# Varying an antibody against a phage head-tail connector protein

The target is a phage head-tail connector protein from Lactobacillaceae, or possibly one domain of it. The binder is an antibody Fv with two chains, VH and VL.

Target sequence: MDELFPAVKTALRLTVPDDDLDNEINDLIQAARMDLHVVGLVSADFSTENAALIKQAIILYTKGNWGYDNPDAPRFLATYEDLKVSLALHSLYDPAGMHNEI

Starting antibody: VH: QVQLVQSGAEVKKPGSSVKVSCKASGGTFSNYAYHWVRQAPGQGLEWMGIIAGNDAFTYYNQRFKGRVTITADESTSTAYMELSSLRSEDTAVYYCARQAQRLKYGLAFDVWGQGTLVTVSS VL: DIVMTQTPLSLSVTPGQPASISCRSSQSAEFYGLPTSLHWYLQKPGQSPQLLIYEASNRFSGVPDRFSGSGSGTDFTLKISRVEAEDVGVYYCMQIGYSTITFGQGTKLEIK

Here is the predicted structure of the unmutated complex.
Amino acid sequence: MDELFPAVKTALRLTVPDDDLDNEINDLIQAARMDLHVVGLVSADFSTENAALIKQAIILYTKGNWGYDNPDAPRFLATYEDLKVSLALHSLYDPAGMHNEI
Amino acid sequence: QVQLVQSGAEVKKPGSSVKVSCKASGGTFSNYAYHWVRQAPGQGLEWMGIIAGNDAFTYYNQRFKGRVTITADESTSTAYMELSSLRSEDTAVYYCARQAQRLKYGLAFDVWGQGTLVTVSS
Amino acid sequence: DIVMTQTPLSLSVTPGQPASISCRSSQSAEFYGLPTSLHWYLQKPGQSPQLLIYEASNRFSGVPDRFSGSGSGTDFTLKISRVEAEDVGVYYCMQIGYSTITFGQGTKLEIK
């Protein structure tokens, strides 16, 4: 399970103890990380602004793709796309972090 | 040193398209974001869009959405900007610029290309 | 949309005298506790823009110490303590916002 799995499951307000549903949540977290290019960059420790913003993006992505016929999905995904633009403009999703100039 | 070298000036008819290139030398292309900025004669600077050098992300100023396409080719260290359905008001100098890394120069545009004049006339 | 307002739009200065350029934004340049995303550029006649000040107050490499920047939030100032002939050009502030990047209108500096 991803480091963020407990936080994302809590954000979905889920209490269902189900291995298949938990795997679906984890798959969505991984899909969001791939879309943000931040695989392995965000921990459950929210001590940095970068970690908090990326976590918020992953929660929005998961909420927007969770469940069947979610009436709030368009709103979550639109907010995700807006946050994704902000992260990109501020170079917050670049995993390399240490780009040295010659 | 790091340089951005752009393709040469172009004269285009209204309704056509233009594709401007921006070749980076002296750095690791995939580690930076590149921006396109235009300047109409006697006017200020107008941001057009961003592309990550690894092609992971592209985003456009809403004023140009639908007419602008920005692409990158890591193998040649080159960014491209294509503007379609050209109008006379698209006559401008088009610049590419590299966005500095946060810990270096705070995401400012630290390297600029020489500019490419695109003239749209009948 | 962010509106960036520079004042004055044109400035004519006797060599050796100070100059001051204001940049005001309709949106705070603060972004989630990160350093201020407000930068200054100089475009000399016939040239591409060049970075002058980054994050409101830091001089770019090779920029003389007669240039200084200050400000926070929505109000920023670029100062030249003693203007020289080589300082002629158009000065632009730039803000990295939430979903766009915006330049000020530019301030043209000329020698009187």
């Amino acid at each position: 399970m991803d480091e963020l799995f407990p936080a994302v499951k809590t954000a979905l307000r889920l209490t269902v103890p189900d291995d298949d549903l938990d795997n679906e949540i984890n798959d969505l977290i991984q899909a969001a990380r791939m879309d943000l290019h931040v695989v392995g960059l965000v921990s459950a420790d929210f001590s940095t602004e970068n970690a908090a913003l990326i976590k918020q993006a992953i929660i929005l992505y998961t909420k927007g793709n969770w469940g069947y016929d979610n009436p709030d999905a368009p709103r979550f995904l639109a907010t995700y796309e807006d946050l994704k633009v902000s992260l990109a403009l501020h170079s917050l999703y670049d995993p390399a972090g240490m780009h040295n100039e010659i | 040193q790091v340089q951005l070298v752009q393709s040469g000036a172009e004269v285009k008819k209204p309704g056509s398209s233009v594709k401007v290139s921006c070749k980076a030398s002296g750095g690791t292309f995939s580690n930076y974001a590149y921006h396109w900025v235009r300047q109409a004669p006697g006017q200020g600077l107008e941001w057009m869009g961003i592309i990550a050098g690894n092609d992971a992300f592209t985003y456009y100023n809403q004023r140009f959405k639908g007419r602008v396409t920005i692409t990158a080719d890591e193998s040649t260290s080159t960014a491209y900007m294509e503007l379609s359905s050209l109008r006379s008001e698209d006559t401008a100098v088009y610049y590419c610029a590299r966005q500095a890394q946060r810990l270096k120069y705070g995401l400012a545009f630290d390297v600029w290309g020489q500019g490419t004049l695109v003239t749209v006339s009948s | 949309d962010i509106v960036m307002t520079q004042t004055p739009l044109s400035l004519s200065v006797t060599p050796g005298q100070p100059a001051s350029i204001s940049c005001r934004s309709s949106q705070s340049a603060e972004f989630y506790g990160l350093p201020t995303s407000l930068h200054w550029y100089l475009q000399k006649p016939g040239q591409s823009p060049q970075l002058l000040i980054y994050e409101a107050s830091n001089r770019f490499s090779g920029v003389p110490d007669r240039f200084s920047g200050s400000g926070s939030g929505t109000d920023f100032t670029l100062k030249i303590s003693r203007v020289e002939a080589e300082d002629v050009g158009v000065y632009y502030c730039m803000q990295i916002g939430y979903s766009t990047i915006t330049f000020g209108q530019g301030t043209k500096l000329e020698i009187k």

The site comprises the target's helix from D82 to H90, the loop after it, the V38 to L41 segment, and L53. Numbering is sequential along each chain. All structures and binding effects here come from computation rather than experiment. Each mutant is compared with its parent, the best design so far.

## VH Q101→Y and Y105→M

What happens when CDR-H3 takes VH Q101→Y and Y105→M together? The pair is predicted to weaken binding. Neither original residue touches the target steadily, and the mutant cannot be placed reliably, so contacts offer no explanation.

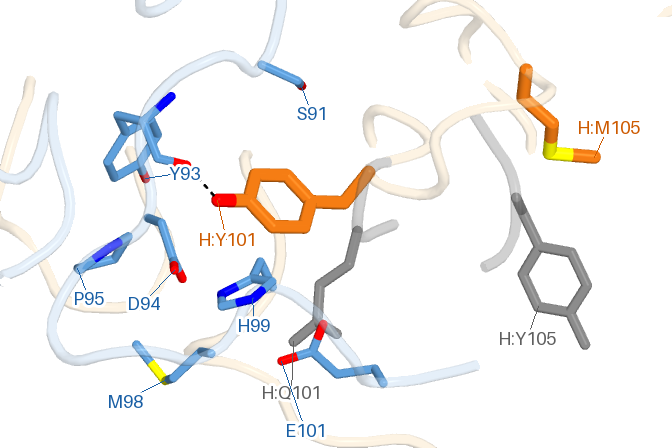
VH Q101→Y and Y105→M near target Y93, P95 and M98, with old side chains gray, new ones orange and target residues blue. Only one of the repeated predictions is pictured each time, with dashes for its possible hydrogen bonds; the text goes by what most predictions agree on, which may be fewer bonds.

## VH A33→Y and L107→G

How does VH A33→Y fare alongside VH L107→G? The combination is predicted to boost binding greatly and becomes the parent. In CDR-H1, where alanine makes no stable contact, tyrosine packs against target A88 and hydrogen-bonds to the backbone of V39 and G40. In CDR-H3, glycine gives up leucine's contact with target H90.

The antibody shifts, gaining hydrogen bonds to target V38 and M98 and losing one to S86. Tyrosine's reach and the room left by glycine may both help, but neither mutation is tested alone.

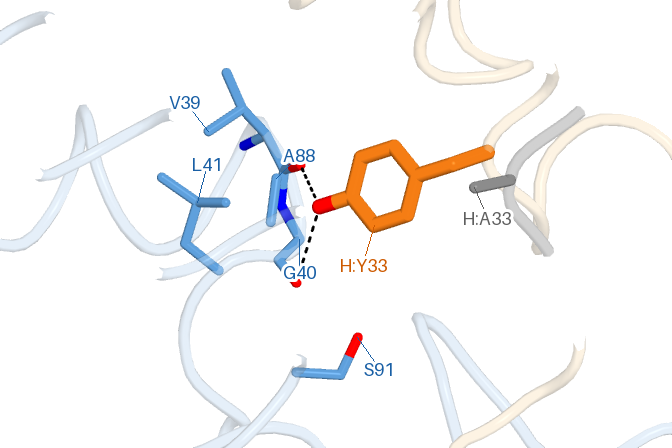
VH A33→Y beside target V39, G40 and A88.

## VH Y33→E

Can glutamate stand in for that tyrosine? VH Y33→E underperforms in silico. Glutamate rests against target Y93 instead of bridging V39, G40 and A88, and the altered pose loses the bonds to target V38 and M98. This suggests that a ring tipped with a hydrogen-bond donor suits the spot better than a carboxylate.

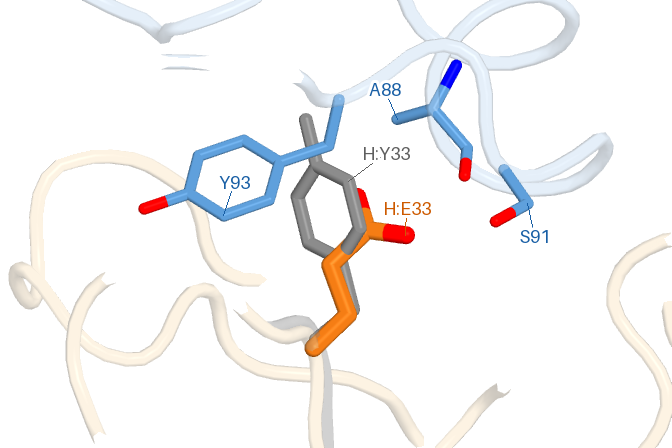
VH Y33→E near target A88, S91 and Y93, with the parent overlaid on the new pose.

## VH H35→W

What does a larger ring do in CDR-H1? VH H35→W is predicted to destabilize the complex. Histidine only grazes target L89, whereas tryptophan packs against it. However, the antibody moves, gaining hydrogen bonds to target L89 and S91 but losing those to V38, V39 and M98. The bulk probably pushes it into a poorer fit.

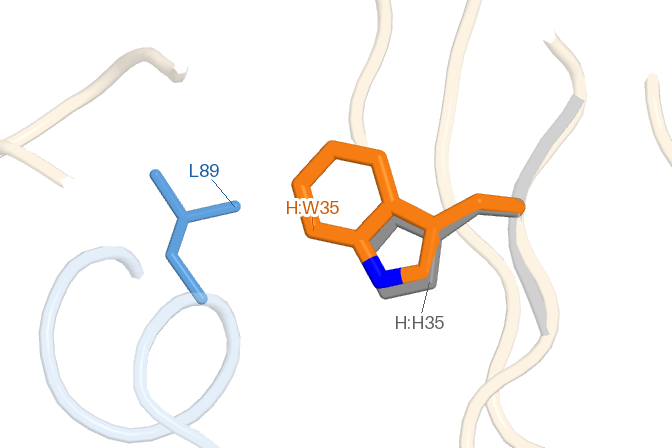
VH H35→W at target L89, with the parent overlaid on the new pose.

## VL L34→F

Does exchanging hydrophobic side chains in CDR-L1 matter? VL L34→F is predicted to strengthen binding and is carried forward. Leucine contacts target H90, while phenylalanine reaches L92. Elsewhere, packing on target L89 and V38 grows as bonds to P95 and A96 disappear. The longer side chain may seat the antibody better.

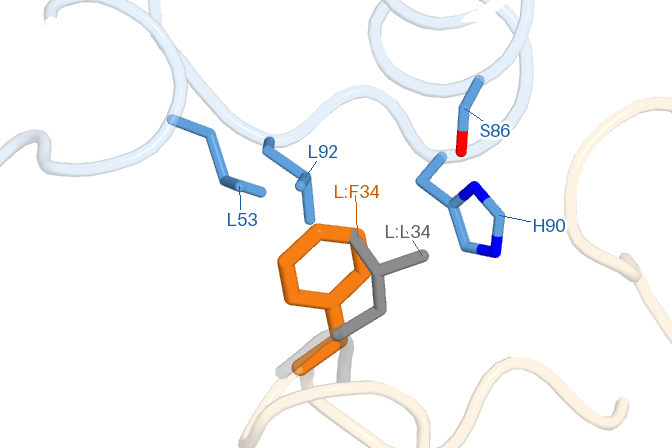
VL L34→F among target L53, H90 and L92.

## VH R102→S

What follows from shortening the CDR-H3 arginine? VH R102→S is predicted to be neutral, and the parent stays. Arginine lies against target S91 and L92 and bonds to the latter's backbone, while serine makes no lasting contact. Those interactions apparently bring little net benefit.

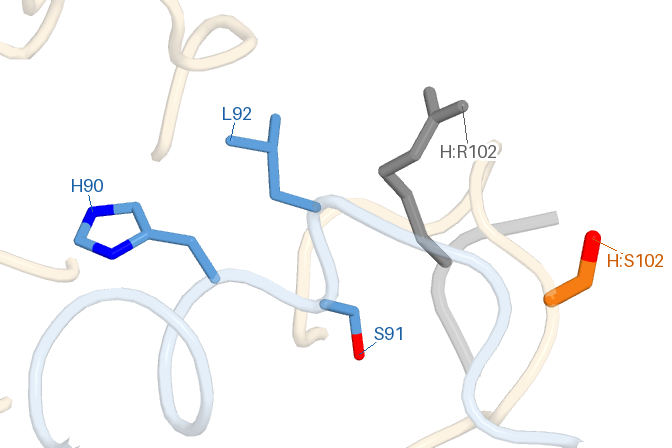
VH R102→S near target H90, S91 and L92.

## VH Q99→E

How does an acid compare with an amide of similar shape? VH Q99→E is predicted to be strongly deleterious. This CDR-H3 glutamine hydrogen-bonds to the backbone of target A88, and the mutant has no trustworthy pose. Charged glutamate cannot donate a hydrogen bond to a carbonyl and is costly to bury, which may explain the result.

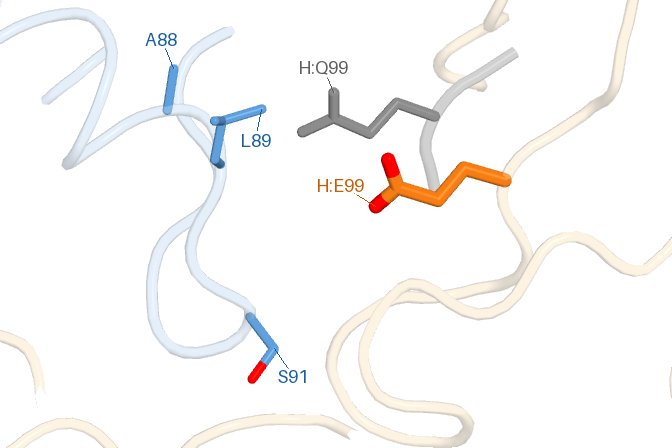
VH Q99→E with target A88, L89 and S91.

## VL S99→T

Does one extra methyl group register in CDR-L3? VL S99→T outperforms in silico and joins the parent. Serine merely brushes target V85 and L89, whereas threonine packs against D82 and V85. Its branch plausibly fills a gap along the helix.

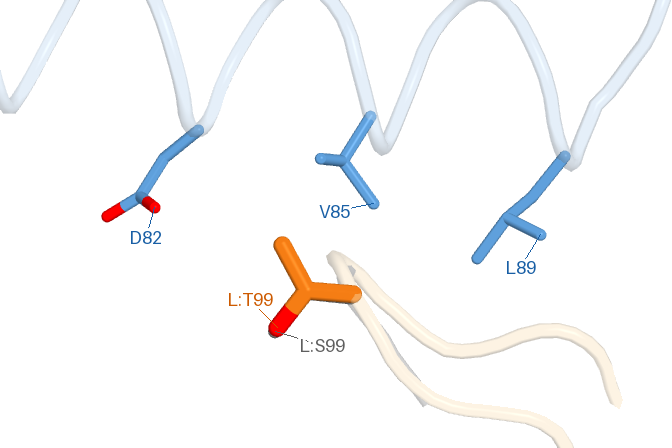
VL S99→T beside target D82, V85 and L89.

## VL I101→H

What about a polar ring in the same loop? VL I101→H is predicted to diminish binding. Both residues contact target L89, but isoleucine's hydrocarbon is probably the better partner for a leucine. A new contact between VL F34 and target S86 does not make up the difference.

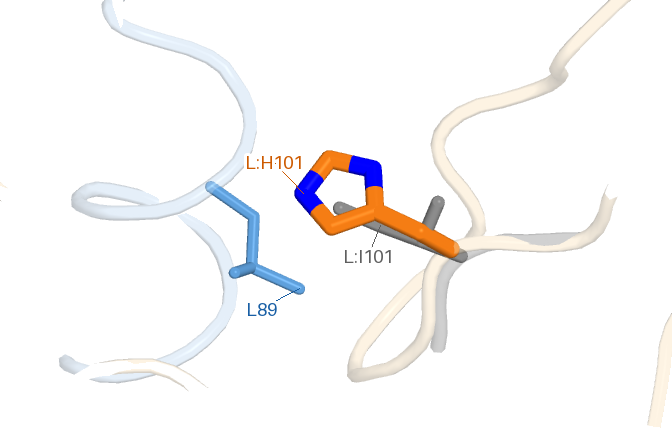
VL I101→H at target L89.

## VH G107→S and VL G33→I

What if two glycines acquire side chains? Together, VH G107→S and VL G33→I leave predicted binding about level, and neither is kept. The VH position goes from skimming target S91 to packing against H90 and bonding to its backbone. The VL position, previously unengaged, meets target L53 and L92. Losing glycine's backbone freedom might offset these gains.

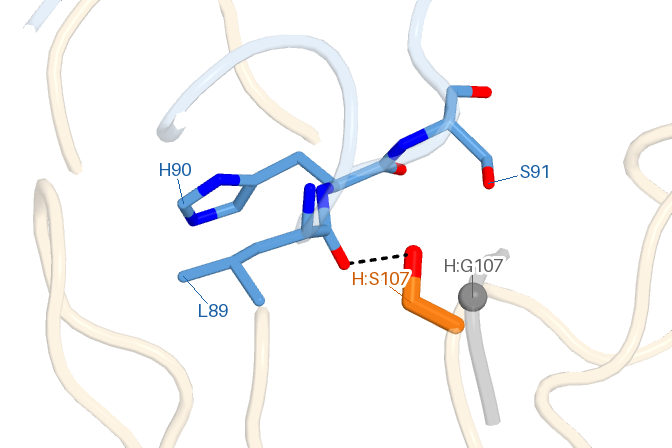
VH G107→S near target L89, H90 and S91.

## VL I96→S

How does a small hydroxyl side chain compare with isoleucine in CDR-L3? VL I96→S is predicted to weaken binding. Serine retains the contacts with target L89 and H90 and adds a bond to the L89 backbone, but neighboring VL G97 loses its bond to target H90. The exchange likely leaves the lost hydrophobic bulk uncompensated.

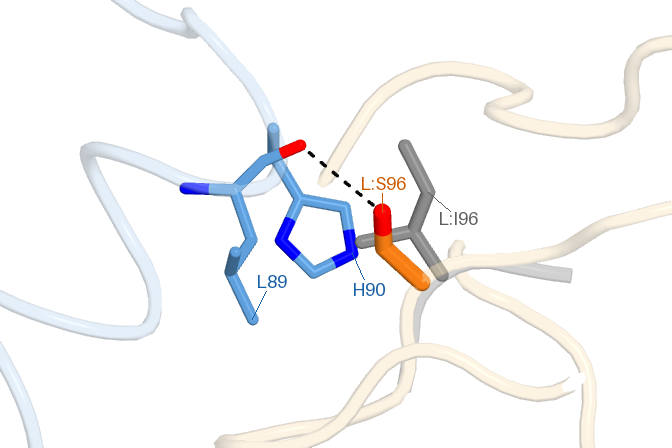
VL I96→S against target L89 and H90.

## VH Y32→H

Does the choice of ring matter for VH Y32→H? The mutant roughly matches its parent in silico and is set aside. Tyrosine has no persistent contact and histidine scarcely reaches target H99, so this CDR-H1 position seems peripheral.

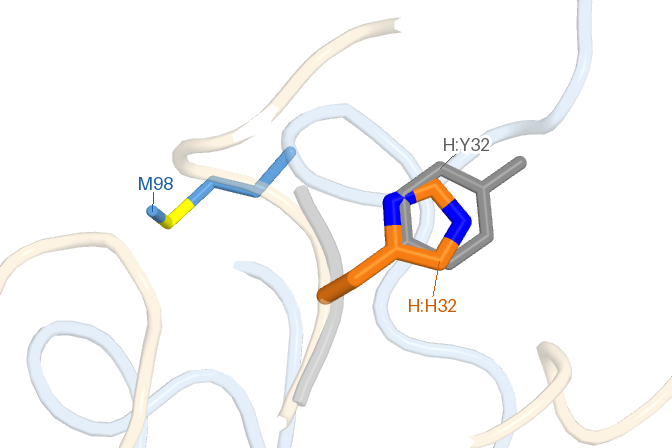
VH Y32→H near target M98.

## VH F57→R

What does a positive charge do in CDR-H2? VH F57→R is predicted to destabilize the complex severely. Phenylalanine covers target V39, V85 and A88, while arginine lies against H37. The antibody repositions and, despite some new contacts, loses its bonds to target V38 and V39. This hydrophobic patch appears to need a nonpolar cover.

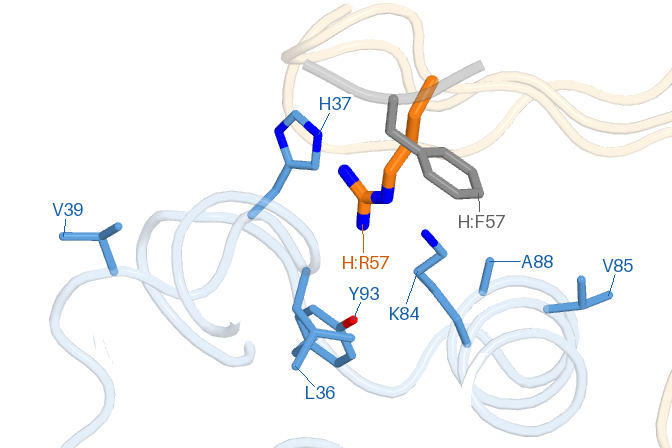
VH F57→R among target H37, V39, V85 and A88, with the parent overlaid on the new pose.

## VH L103→G

What comes of removing a CDR-H3 side chain? VH L103→G is predicted to be beneficial and is retained. Leucine has no steady partner on the target, but glycine's backbone hydrogen-bonds to target S91. VL F31 and Y32 also gain packing, on target H90 and L53 respectively. Glycine may let the loop bend closer.

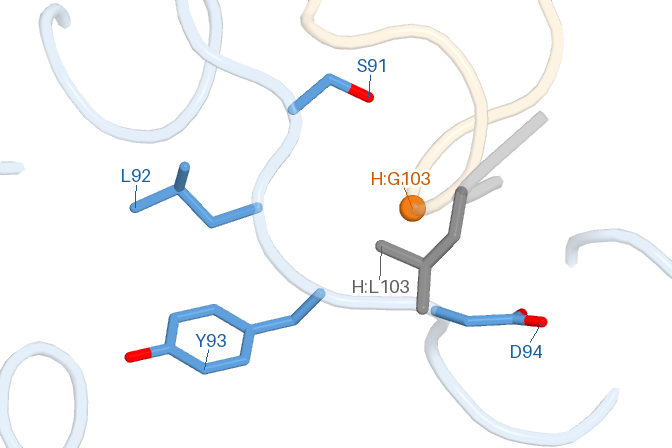
VH L103→G beside target S91, L92 and Y93.

## VL F34→R

Can arginine replace phenylalanine in CDR-L1? VL F34→R is predicted to be neutral, so phenylalanine stays. Arginine keeps the contact with target L92 and loses Y93, while CDR-H2 gains packing on target K84 and A88. Since leucine here ranks below phenylalanine, reaching target L92 may matter more than aromaticity.

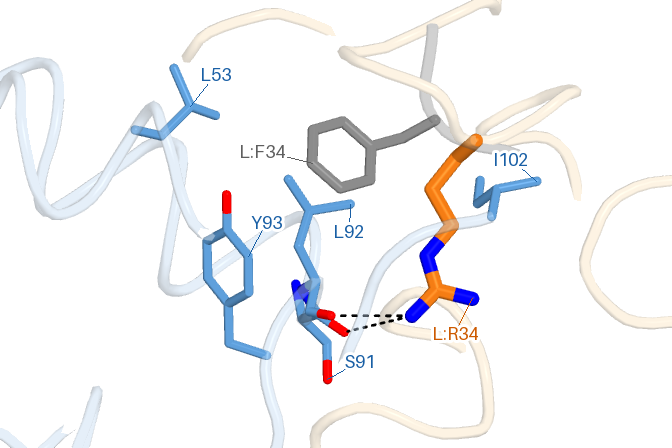
VL F34→R near target L53, L92 and Y93.

## VH N54→Y

How does CDR-H2 respond to another aromatic residue? Predicted binding hardly changes with VH N54→Y, which is not adopted. Tyrosine preserves asparagine's bond to the target V38 backbone, packs against that residue and adds a bond to G40. Meanwhile, VL F34 trades target Y93 for L53. The contacts do not explain why the additions bring no gain.

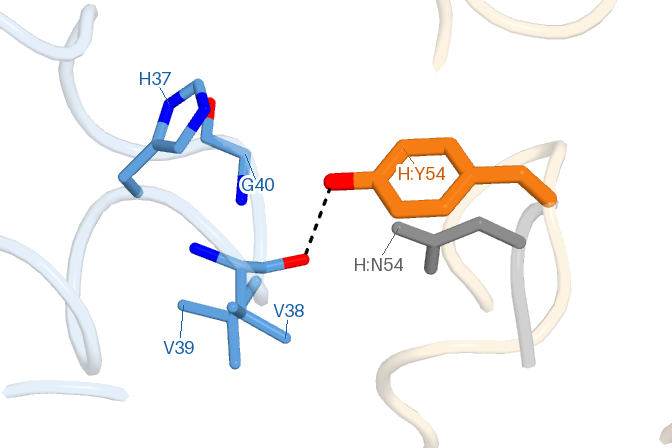
VH N54→Y beside target V38, V39 and G40.

## VH Y59→S

And if that loop loses a ring? VH Y59→S is predicted to be neutral, leaving the parent unchanged. Serine still contacts target V85, as tyrosine does, and packing appears elsewhere on target A88, K84 and L53. The ring seems dispensable.

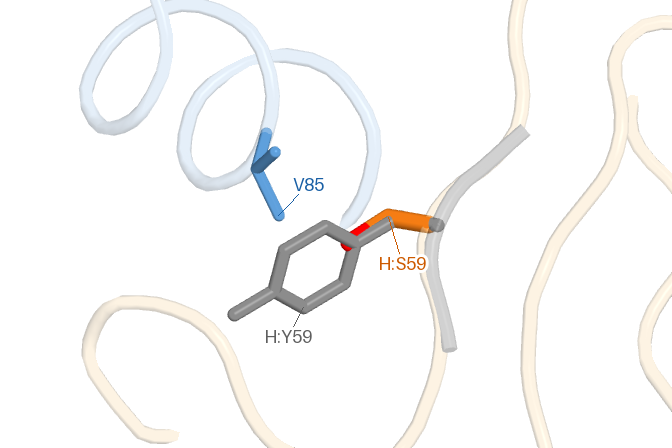
VH Y59→S at target V85.

## The best design and what the target favors

The top-ranked design carries VH A33→Y, L103→G and L107→G with VL L34→F and S99→T. It far outperforms the starting antibody in silico, and its interface is modelled with confidence.

Final sequence: VH: QVQLVQSGAEVKKPGSSVKVSCKASGGTFSNYYYHWVRQAPGQGLEWMGIIAGNDAFTYYNQRFKGRVTITADESTSTAYMELSSLRSEDTAVYYCARQAQRGKYGGAFDVWGQGTLVTVSS VL: DIVMTQTPLSLSVTPGQPASISCRSSQSAEFYGFPTSLHWYLQKPGQSPQLLIYEASNRFSGVPDRFSGSGSGTDFTLKISRVEAEDVGVYYCMQIGYTTITFGQGTKLEIK

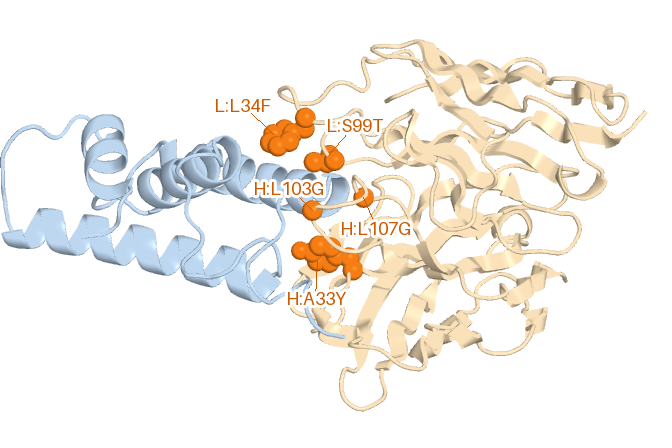
The final complex, with the target pale blue, the antibody pale orange and side chains that differ from the start as orange spheres.

The predictions favor nonpolar cover for the target's helix: phenylalanine at VH 57 over target V85, A88 and nearby V39, and isoleucines at VL 96 and 101 around target L89. Threonine at VL 99 extends the packing to target D82, and a long side chain at VL 34 reaches target L92.

They also favor neutral donors facing the target's backbone, especially tyrosine at VH 33 and glutamine at VH 99. Glycine suits VH 103, and a small residue appears compatible with VH 107. VH 32, 54, 59 and 102 tolerate the replacements tried.

The changes to avoid, on these predictions, are charges like those tried at VH 33, 57 and 99, polar replacements for the two VL isoleucines, and extra bulk at VH 35.